# Reading a minibinder's interface with a NADAR family protein

The target is a NADAR family protein, or possibly one domain of it. The site combines helices and loops, with aromatic side chains alongside lysines and arginines.

Target sequence: MQNAKVIDFFDGEWKYLSNFYGGPIIYNCLKYGTVEAAFQAQKTLLKNVQFEFTLMTAPQAKRAGRKVLLRRDWNEVKDKIMEDLVRLKFQIPKYREVLLSTGDAELVEGNWWKDTYWGVCAGIGHNKLGKILMKIRSELRRS

The starting minibinder, 65 residues long: QDKNFPMSDEQIELQFDISDVAVEKLEEKGLATDESAEDAFKAAGRIVKAIGDVEGIKEFIKELQ

In silico complex, binder last:
């Protein structure tokens, strides 16, 4: 194996690590085009609003999700929801192969839109998505 | 990218605006797919970063339309 490396933007050959690409994602009986659409939909418990997200591209879902009235427990559940959705995506063989091909690289969701929770912006962030991806990468190696 | 300032809220909205126009043009040509819409959004982000100033981005959108 080559030396350890950092993948710090999920674009180009690594675009399928981004929640914006890849699907479908079936979650709680609804079929979403992407993890992004599925995740934004879970900000509410209203099924009719969740259904609207099944019709959206990832950019549409990202924009619409900013206007969703948040369920009271959102901050308690959002990490587990994201992990569950990302796990579903990377069980699909095409995306599983991409994730495994990252080897032991550190995975960092770099971004310009000020997301310091899920990713890293201007060198600052918790990179929770990157940590989820590396966790799932380890799980897939054992299976 | 490590040294770039984050986008302002207005720059983020302009990225969505560029992306919307780009998708409309793809639709007019019969080239719109879920993936091409996602690629258009990412390209819009690169354009916003390259221009930087809000007024220049607004002019770009007028020219794009």
């Amino acid at each position: 194996m080559q030396n350890a490396k950092v993948i710090d933007f999920f674009d180009g050959e690594w675009k399928y690590l981004s929640n914006f690409y890849g699907g479908p994602i079936i979650y709680n009986c609804l079929k979403y085009g992407t993890v992004e659409a599925a995740f934004q939909a879970q900000k509410t418990l209203l099924k009719n609003v969740q259904f609207e997200f099944t019709l959206m591209t990832a950019p549409q879902a990202k924009r619409a999700g900013r206007k969703v009235l948040l369920r009271r427990d959102w901050n308690e559940v959002k990490d587990k929801i994201m992990e569950d959705l990302v796990r579903l995506k990377f069980q699909i063989p095409k995306y599983r192969e991409v994730l495994l091909s990252t080897g032991d690289a550190e995975l960092v969701e770099g971004n310009w839109w000020k997301d310091t929770y899920w990713g890293v912006c201007a060198g600052i962030g918790h990179n929770k998505l990157g940590k989820i991806l590396m966790k799932i990468r380890s799980e897939l190696r054992r299976s | 990218q490590d040294k770039n300032f984050p986008m302002s809220d207005e720059q983020i909205e302009l990225q969505f605006d560029i992306s919307d126009v780009a998708v409309e043009k793809l639709e007019e040509k019969g080239l719109a797919t879920d993936e091409s819409a996602e690629d258009a959004f990412k390209a819009a982000g690169r354009i916003v970063k390259a221009i930087g100033d809000v007024e220049g981005i607004k002019e770009f959108i007028k020219e794009l339309q």

The binder meets the site with an N-terminal loop and its first two helices. Each design makes substitutions in the parent, meaning the best design so far, and is compared with it. All structures and outcomes here are computed, and none has been confirmed by experiment.

## I12L/E35Y/D39Q

The binder's I12, in helix 1, rests on target W113. In helix 2, E35 and D39 both form salt bridges with target K15 and touch Y21, and E35 hydrogen-bonds to target Y16. What follows from I12L/E35Y/D39Q?

The design is predicted to bind far worse, and no reliable pose emerges. Removing the negative charges beside target K15 is a plausible cause, though the substitutions cannot be judged separately.

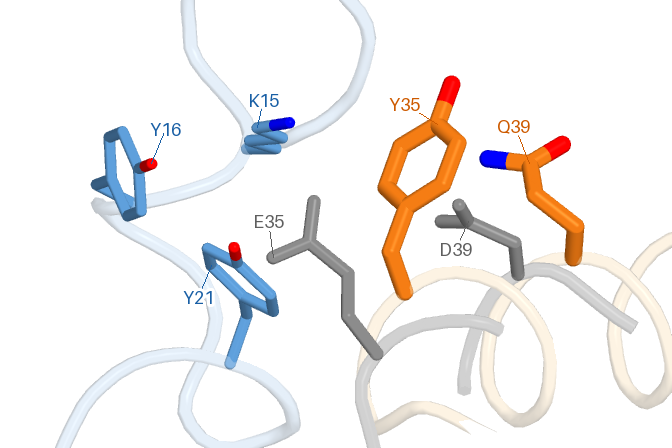
E35Y/D39Q near target K15, Y16 and Y21, with old side chains in gray, new ones in orange and target residues in blue. Only one of the repeated predictions is pictured each time, with dashes for its possible hydrogen bonds; only those that persist from model to model count as bonds in the text.

## Q1G

Binder Q1 begins the N-terminal loop and makes no lasting contact with the target. Does Q1G matter?

It is predicted to be harmless, with no real gain either. Glycine also stays clear of the target, and although binder P6 loses its contact with target C121, that seems to cost little. The starting design remains the parent.

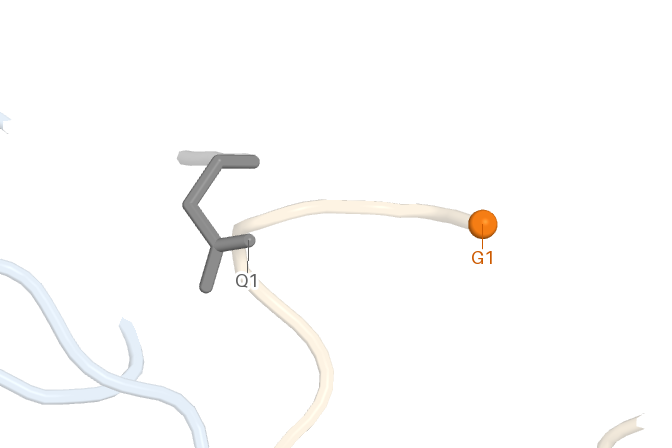
Q1G, with the old binder laid onto the new pose and no target residue close enough to draw.

## E38L

Binder E38, in helix 2, lies against target F20, Y21, A58 and P59. How does E38L fare among these largely nonpolar neighbors?

The modelled interface deteriorates, and the binder's placement becomes uncertain. Leucine may branch awkwardly for this space, or the carboxylate may matter. A nonpolar neighborhood does not necessarily call for a nonpolar side chain.

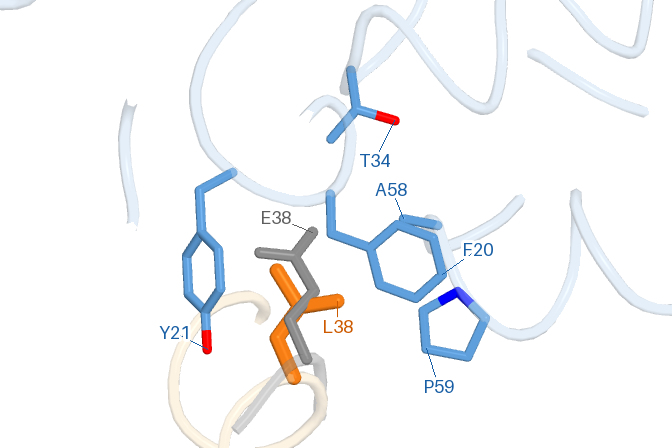
E38L beside target F20, Y21, A58 and P59.

## F16V/E38L/D39E

Binder F16, in helix 1, lies across target P59, K62 and R63. E38 sits against target F20 and Y21, and D39 pairs with target K15. What if F16V/E38L/D39E changes them all?

Predicted binding falls sharply, with no dependable pose. The loss exceeds that of E38L alone, suggesting a further cost from removing the aromatic ring, lengthening the acid, or both.

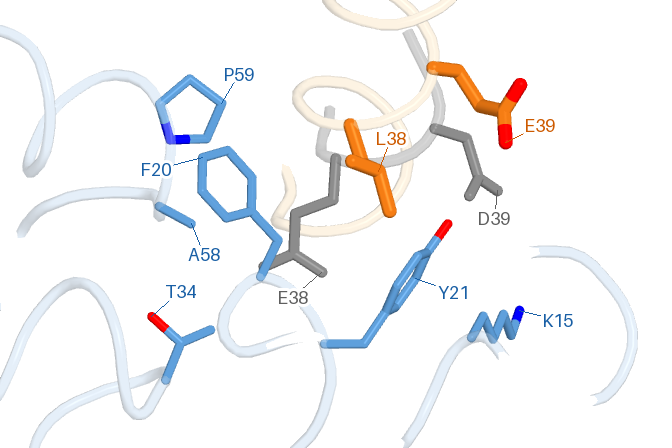
E38L/D39E near target K15, F20, Y21 and P59.

## D9S/E38W/R46N

In helix 1, binder D9 forms a salt bridge with target K114. In helix 2, E38 nestles by target F20 and Y21, while R46 leans on target W112. Where does D9S/E38W/R46N lead?

The combination is expected to hurt, and it yields no trustworthy pose. A lost charge pair, a bulky indole in a confined space and a shorter reach toward target W112 could each contribute.

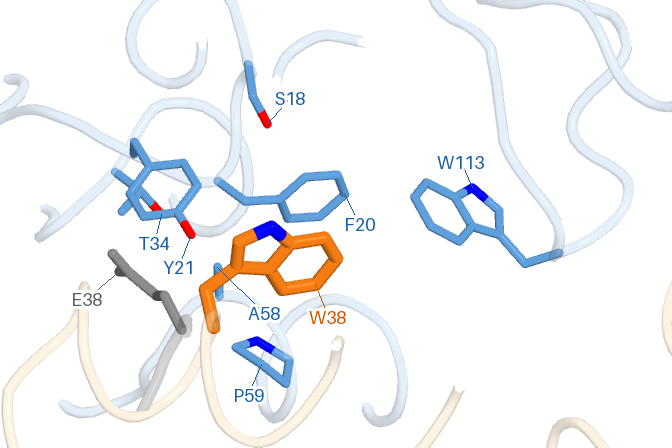
E38W among target F20, Y21, P59 and W113.

## Q1N/E13K/D39A

Binder Q1 has no regular partner, E13 in helix 1 pairs with target R63 and R66, and D39 engages target K15 and Y21. What should we expect of Q1N/E13K/D39A?

The modelled interface deteriorates badly, and the binder finds no settled position. Lysine would bring positive charge toward the arginines, and alanine has no polar side chain to offer. Either may be responsible.

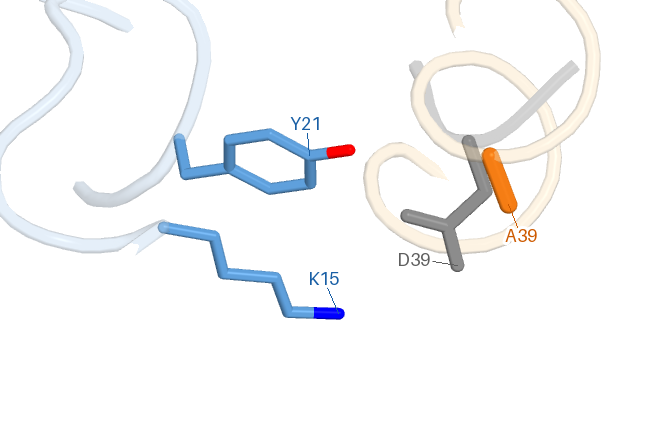
D39A near target K15 and Y21, with the variant laid onto the earlier design's pose.

## E13Y

Tyrosine can stack against arginine and accept hydrogen bonds. How does E13Y compare with the binder's glutamate, which forms salt bridges with target R63 and R66?

It is predicted to be very harmful, leaving the pose unresolved. Since this substitution stands alone, it is good evidence for the importance of E13, probably because the arginines favor a negative partner.

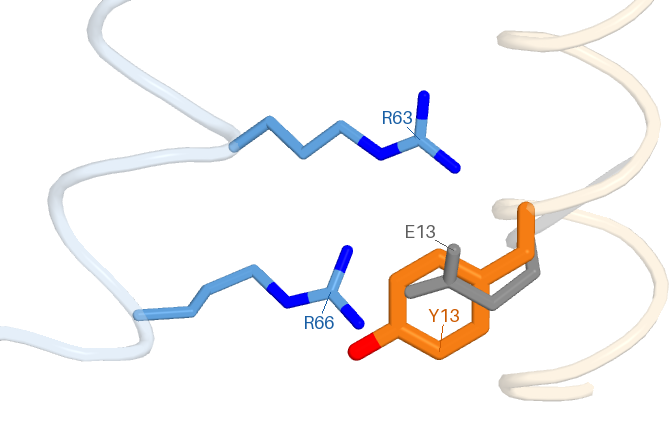
E13Y near target R63 and R66, with the variant laid onto the earlier design's pose.

## A37L

Binder A37, in helix 2, only grazes target T57 and P59. What does the larger side chain of A37L do?

The design is predicted to bind worse, and its placement is unreliable. Leucine may crowd this edge of the site, but there are no dependable contacts to confirm that.

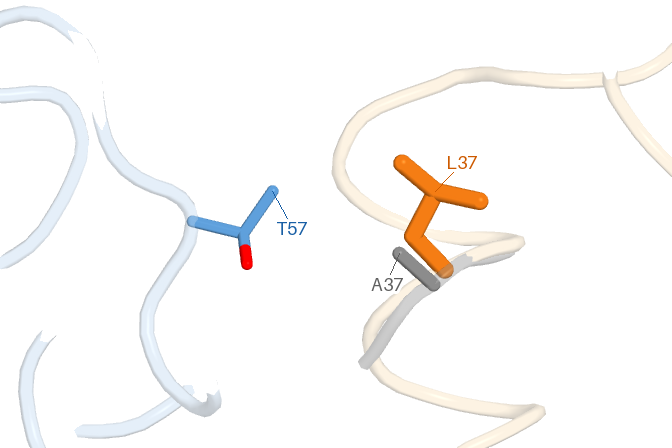
A37L beside target T57.

## E35D

Binder E35 forms a salt bridge with target K15, hydrogen-bonds to Y16 and rests on Y21. What happens when E35D shortens it by one carbon?

The modelled interface improves, and this design becomes the parent. Aspartate keeps the same partners. Nearby, binder A37 settles onto target T57, and binder E38 gains hydrogen bonds involving the backbone, with target Y21 and A58. Binder D39 stops packing against target Y21 but keeps its polar contacts. The shorter acid may let helix 2 seat more closely.

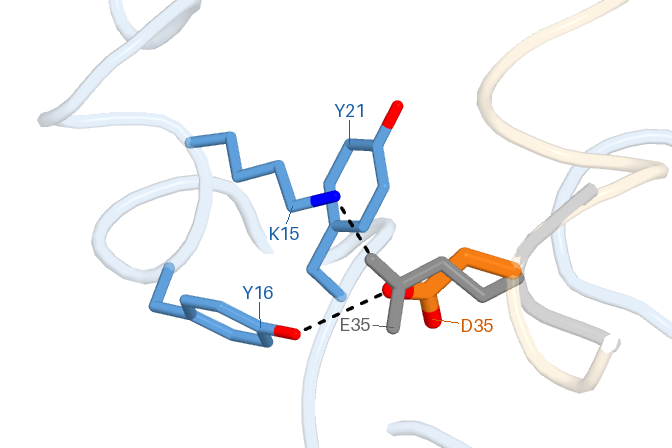
E35D with target K15, Y16 and Y21.

## I12E

Binder I12 offers a nonpolar surface to target W113. What comes of introducing a charge through I12E?

Predicted binding is essentially unchanged, so the parent stays. Glutamate only brushes target R66, W113 and K114, while binder P6 gains contact with target K114. The basic surroundings may compensate for the lost packing.

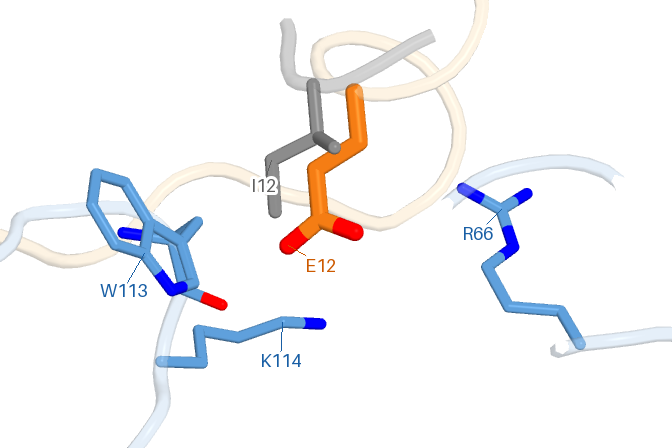
I12E near target R66, W113 and K114.

## F5V/D9E/E38H

Binder F5, in the loop, skims target W112, and D9 pairs with target K114. E38 now both packs and hydrogen-bonds around target Y21 and A58. How does F5V/D9E/E38H turn out?

It is expected to hurt greatly. V5 still skims target W112, and E9 switches to target R66. H38 keeps target F20 and Y21 but loses A58, P59 and the hydrogen bonds, while binder D35 loses its salt bridge with target K15. Helix 2 may be unseated, though histidine cannot be singled out.

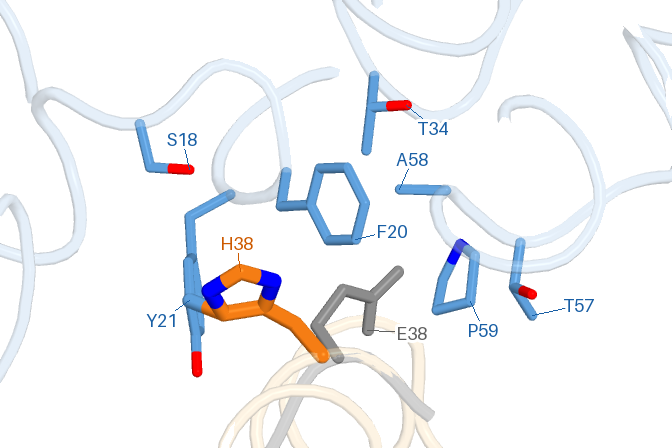
E38H among target F20, Y21, A58 and P59.

## K42F

In the current parent, K42 on binder helix 2 hydrogen-bonds to the backbone of target F10. What is the effect of trading that bond for a ring through K42F?

The design is predicted to bind better and takes over as parent. F42 packs against target F20, Y21 and W113. Covering this aromatic cluster is probably worth more than a hydrogen bond from a flexible lysine.

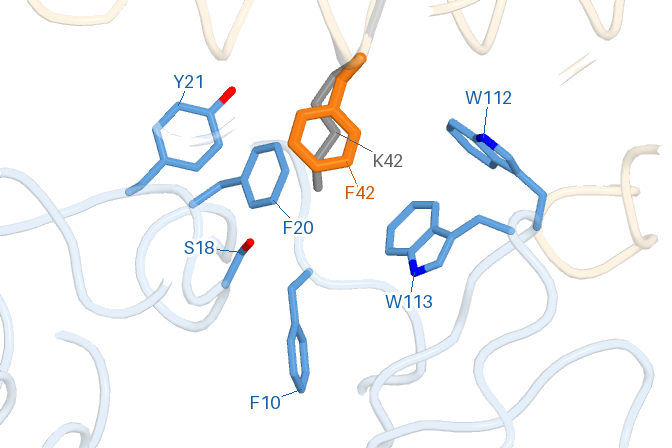
K42F with target F10, F20, Y21 and W113.

## D39E

Binder D39 forms a salt bridge with target K15 and hydrogen-bonds with Y21, in part through backbone. D39E keeps the charge and adds a carbon. Does length matter here?

The substitution is predicted to be harmful. E39 retains the salt bridge and side-chain bonding to target Y21, and now packs on that ring. However, the backbone hydrogen bond disappears, as does the bond from binder D35 to target Y16. The extra length apparently disturbs a closely fitted polar network.

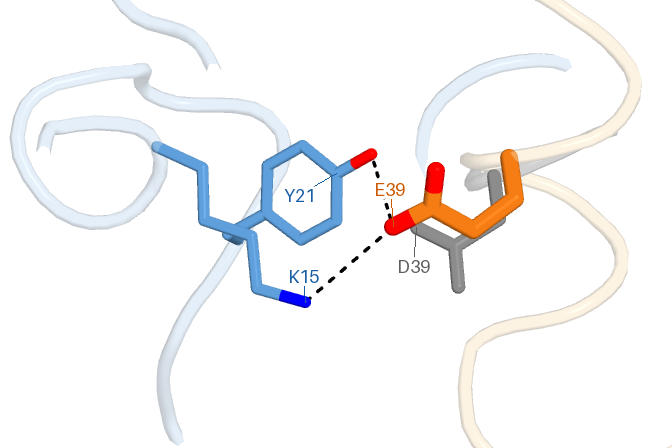
D39E with target K15 and Y21.

## K25R

Binder K25, in helix 1, has no persistent contact with the target. What does K25R change?

The modelled interface is about the same, and the parent is retained. Arginine makes no persistent contact either, as we might expect when the charge is conserved away from the site.

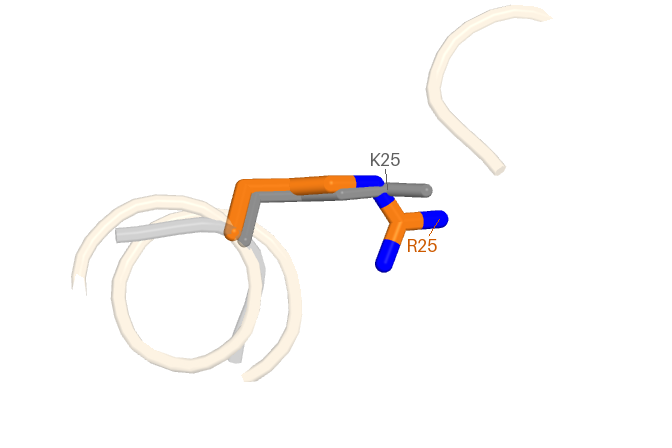
K25R, with no target residue close enough to draw.

## D39I

Binder D39 has polar contacts with target K15 and Y21, but a tyrosine ring also offers a surface for nonpolar packing. What does D39I make of it?

Predicted binding is much worse. Isoleucine hardly reaches target Y21, the salt bridge and hydrogen bonds vanish, and binder D35 again loses target Y16. Taken with D39E, this suggests that the position needs both the charge and the short reach of aspartate.

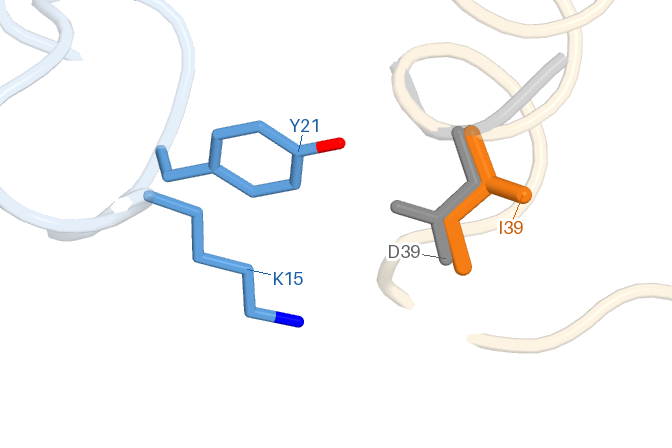
D39I with target K15 and Y21.

## N4G/F41R/F42G

In the binder's loop, N4 hydrogen-bonds to the backbone of target N111 and A122. In helix 2, F41 covers target F20 and P59, and F42 covers target F20, Y21 and W113. What results from N4G/F41R/F42G?

The modelled interface deteriorates severely, with no credible pose. Losing the rings probably strips away central nonpolar packing, and glycine may also weaken the helix. We cannot divide the loss among the substitutions.

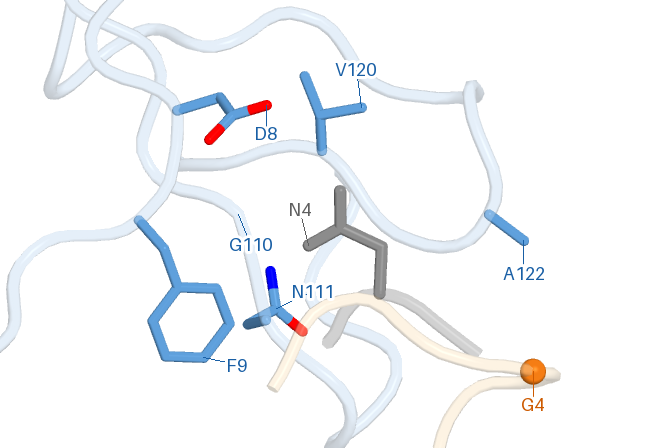
N4G near target N111 and A122, with the variant laid onto the earlier design's pose.

## K3E/P6V/I12E

In the loop, binder K3 rests on target F9 and pairs with target D11, while P6 touches target C121 and A122. I12 still lies on target W113. How does K3E/P6V/I12E compare?

The set is predicted to be helpful and gives us a new parent. E3 merely grazes target A122, V6 packs against target K114 and C121, and E12 touches target W113 while forming a salt bridge with K114.

Elsewhere, binder F5 settles on target W112, binder M7 gains a backbone hydrogen bond with target K114, and binder F41 reaches target K62. Binder N4 loses its bond to target A122. The loop seems to reseat around target W112 and K114. I12E alone was neutral in an earlier parent, so the gain can be credited only to the combination.

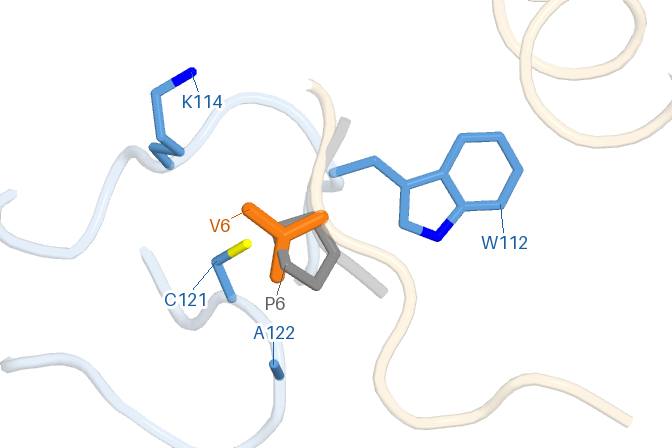
P6V with target W112, K114, C121 and A122.

## A37E/D39H/F41W

Along binder helix 2, A37 touches target T57, D39 engages target K15 and Y21, and F41 lies on target F20, P59, K62 and W113. What do the larger side chains of A37E/D39H/F41W bring?

The design is predicted to bind far worse. E37 adds hydrogen bonds to target T57 and Q60, W41 keeps the old ring's partners, and binder R46 pairs with target D11. But H39 only packs on target Y21, binder E12 loses target W113 and K114, and binder M7 loses its bond to target K114. Replacing D39 is a likely contributor given the single substitutions there, though it is not isolated here.

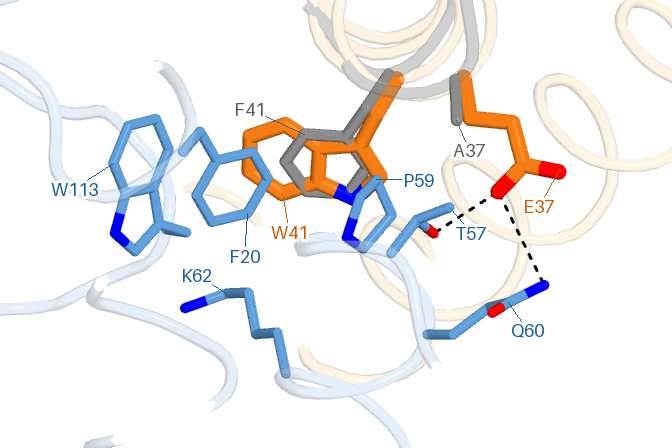
F41W/A37E near target F20, T57, P59, Q60, K62 and W113.

## What does this target want from a binder?

The best design carries K3E/P6V/I12E/E35D/K42F. It is predicted to bind far better than the starting design, and its interface is modelled with confidence.

Final sequence: QDENFVMSDEQEELQFDISDVAVEKLEEKGLATDDSAEDAFFAAGRIVKAIGDVEGIKEFIKELQ

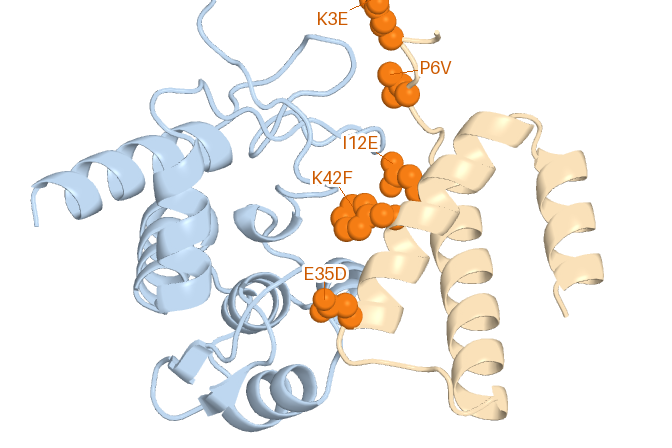
The whole final complex, with the target in pale blue, the binder in pale orange and side chains that differ from the start as orange spheres.

The predictions favor an aromatic center bordered by well-placed acids. Phenylalanine suits binder position 42, against target F20, Y21 and W113. Binder F41 and F16 extend the packing over target P59 and K62, though neither was changed alone.

Beside target K15, the predictions favor short acids, with aspartate ahead of glutamate at both binder positions 35 and 39. They favor keeping glutamate at binder position 38, fitted between target Y21 and A58, and at 13, facing target R63 and R66. Binder D17 and D20 also pair with target R63, but were never varied.

Around target W112 and K114, the favored arrangement has binder M7 making backbone hydrogen bonds, D9 and E12 supplying negative charge, and F5, V6, R46 and K49 packing alongside. The evidence here supports E3, V6 and E12 only as a set, while binder positions 1 and 25 seem to matter little.

The predictions argue against removing the acid at binder position 13 or 39, lengthening it at 39, or placing leucine at 37 or 38. They also caution against adding contacts at the expense of the charge pairs and hydrogen bonds that appear to hold the binder in place.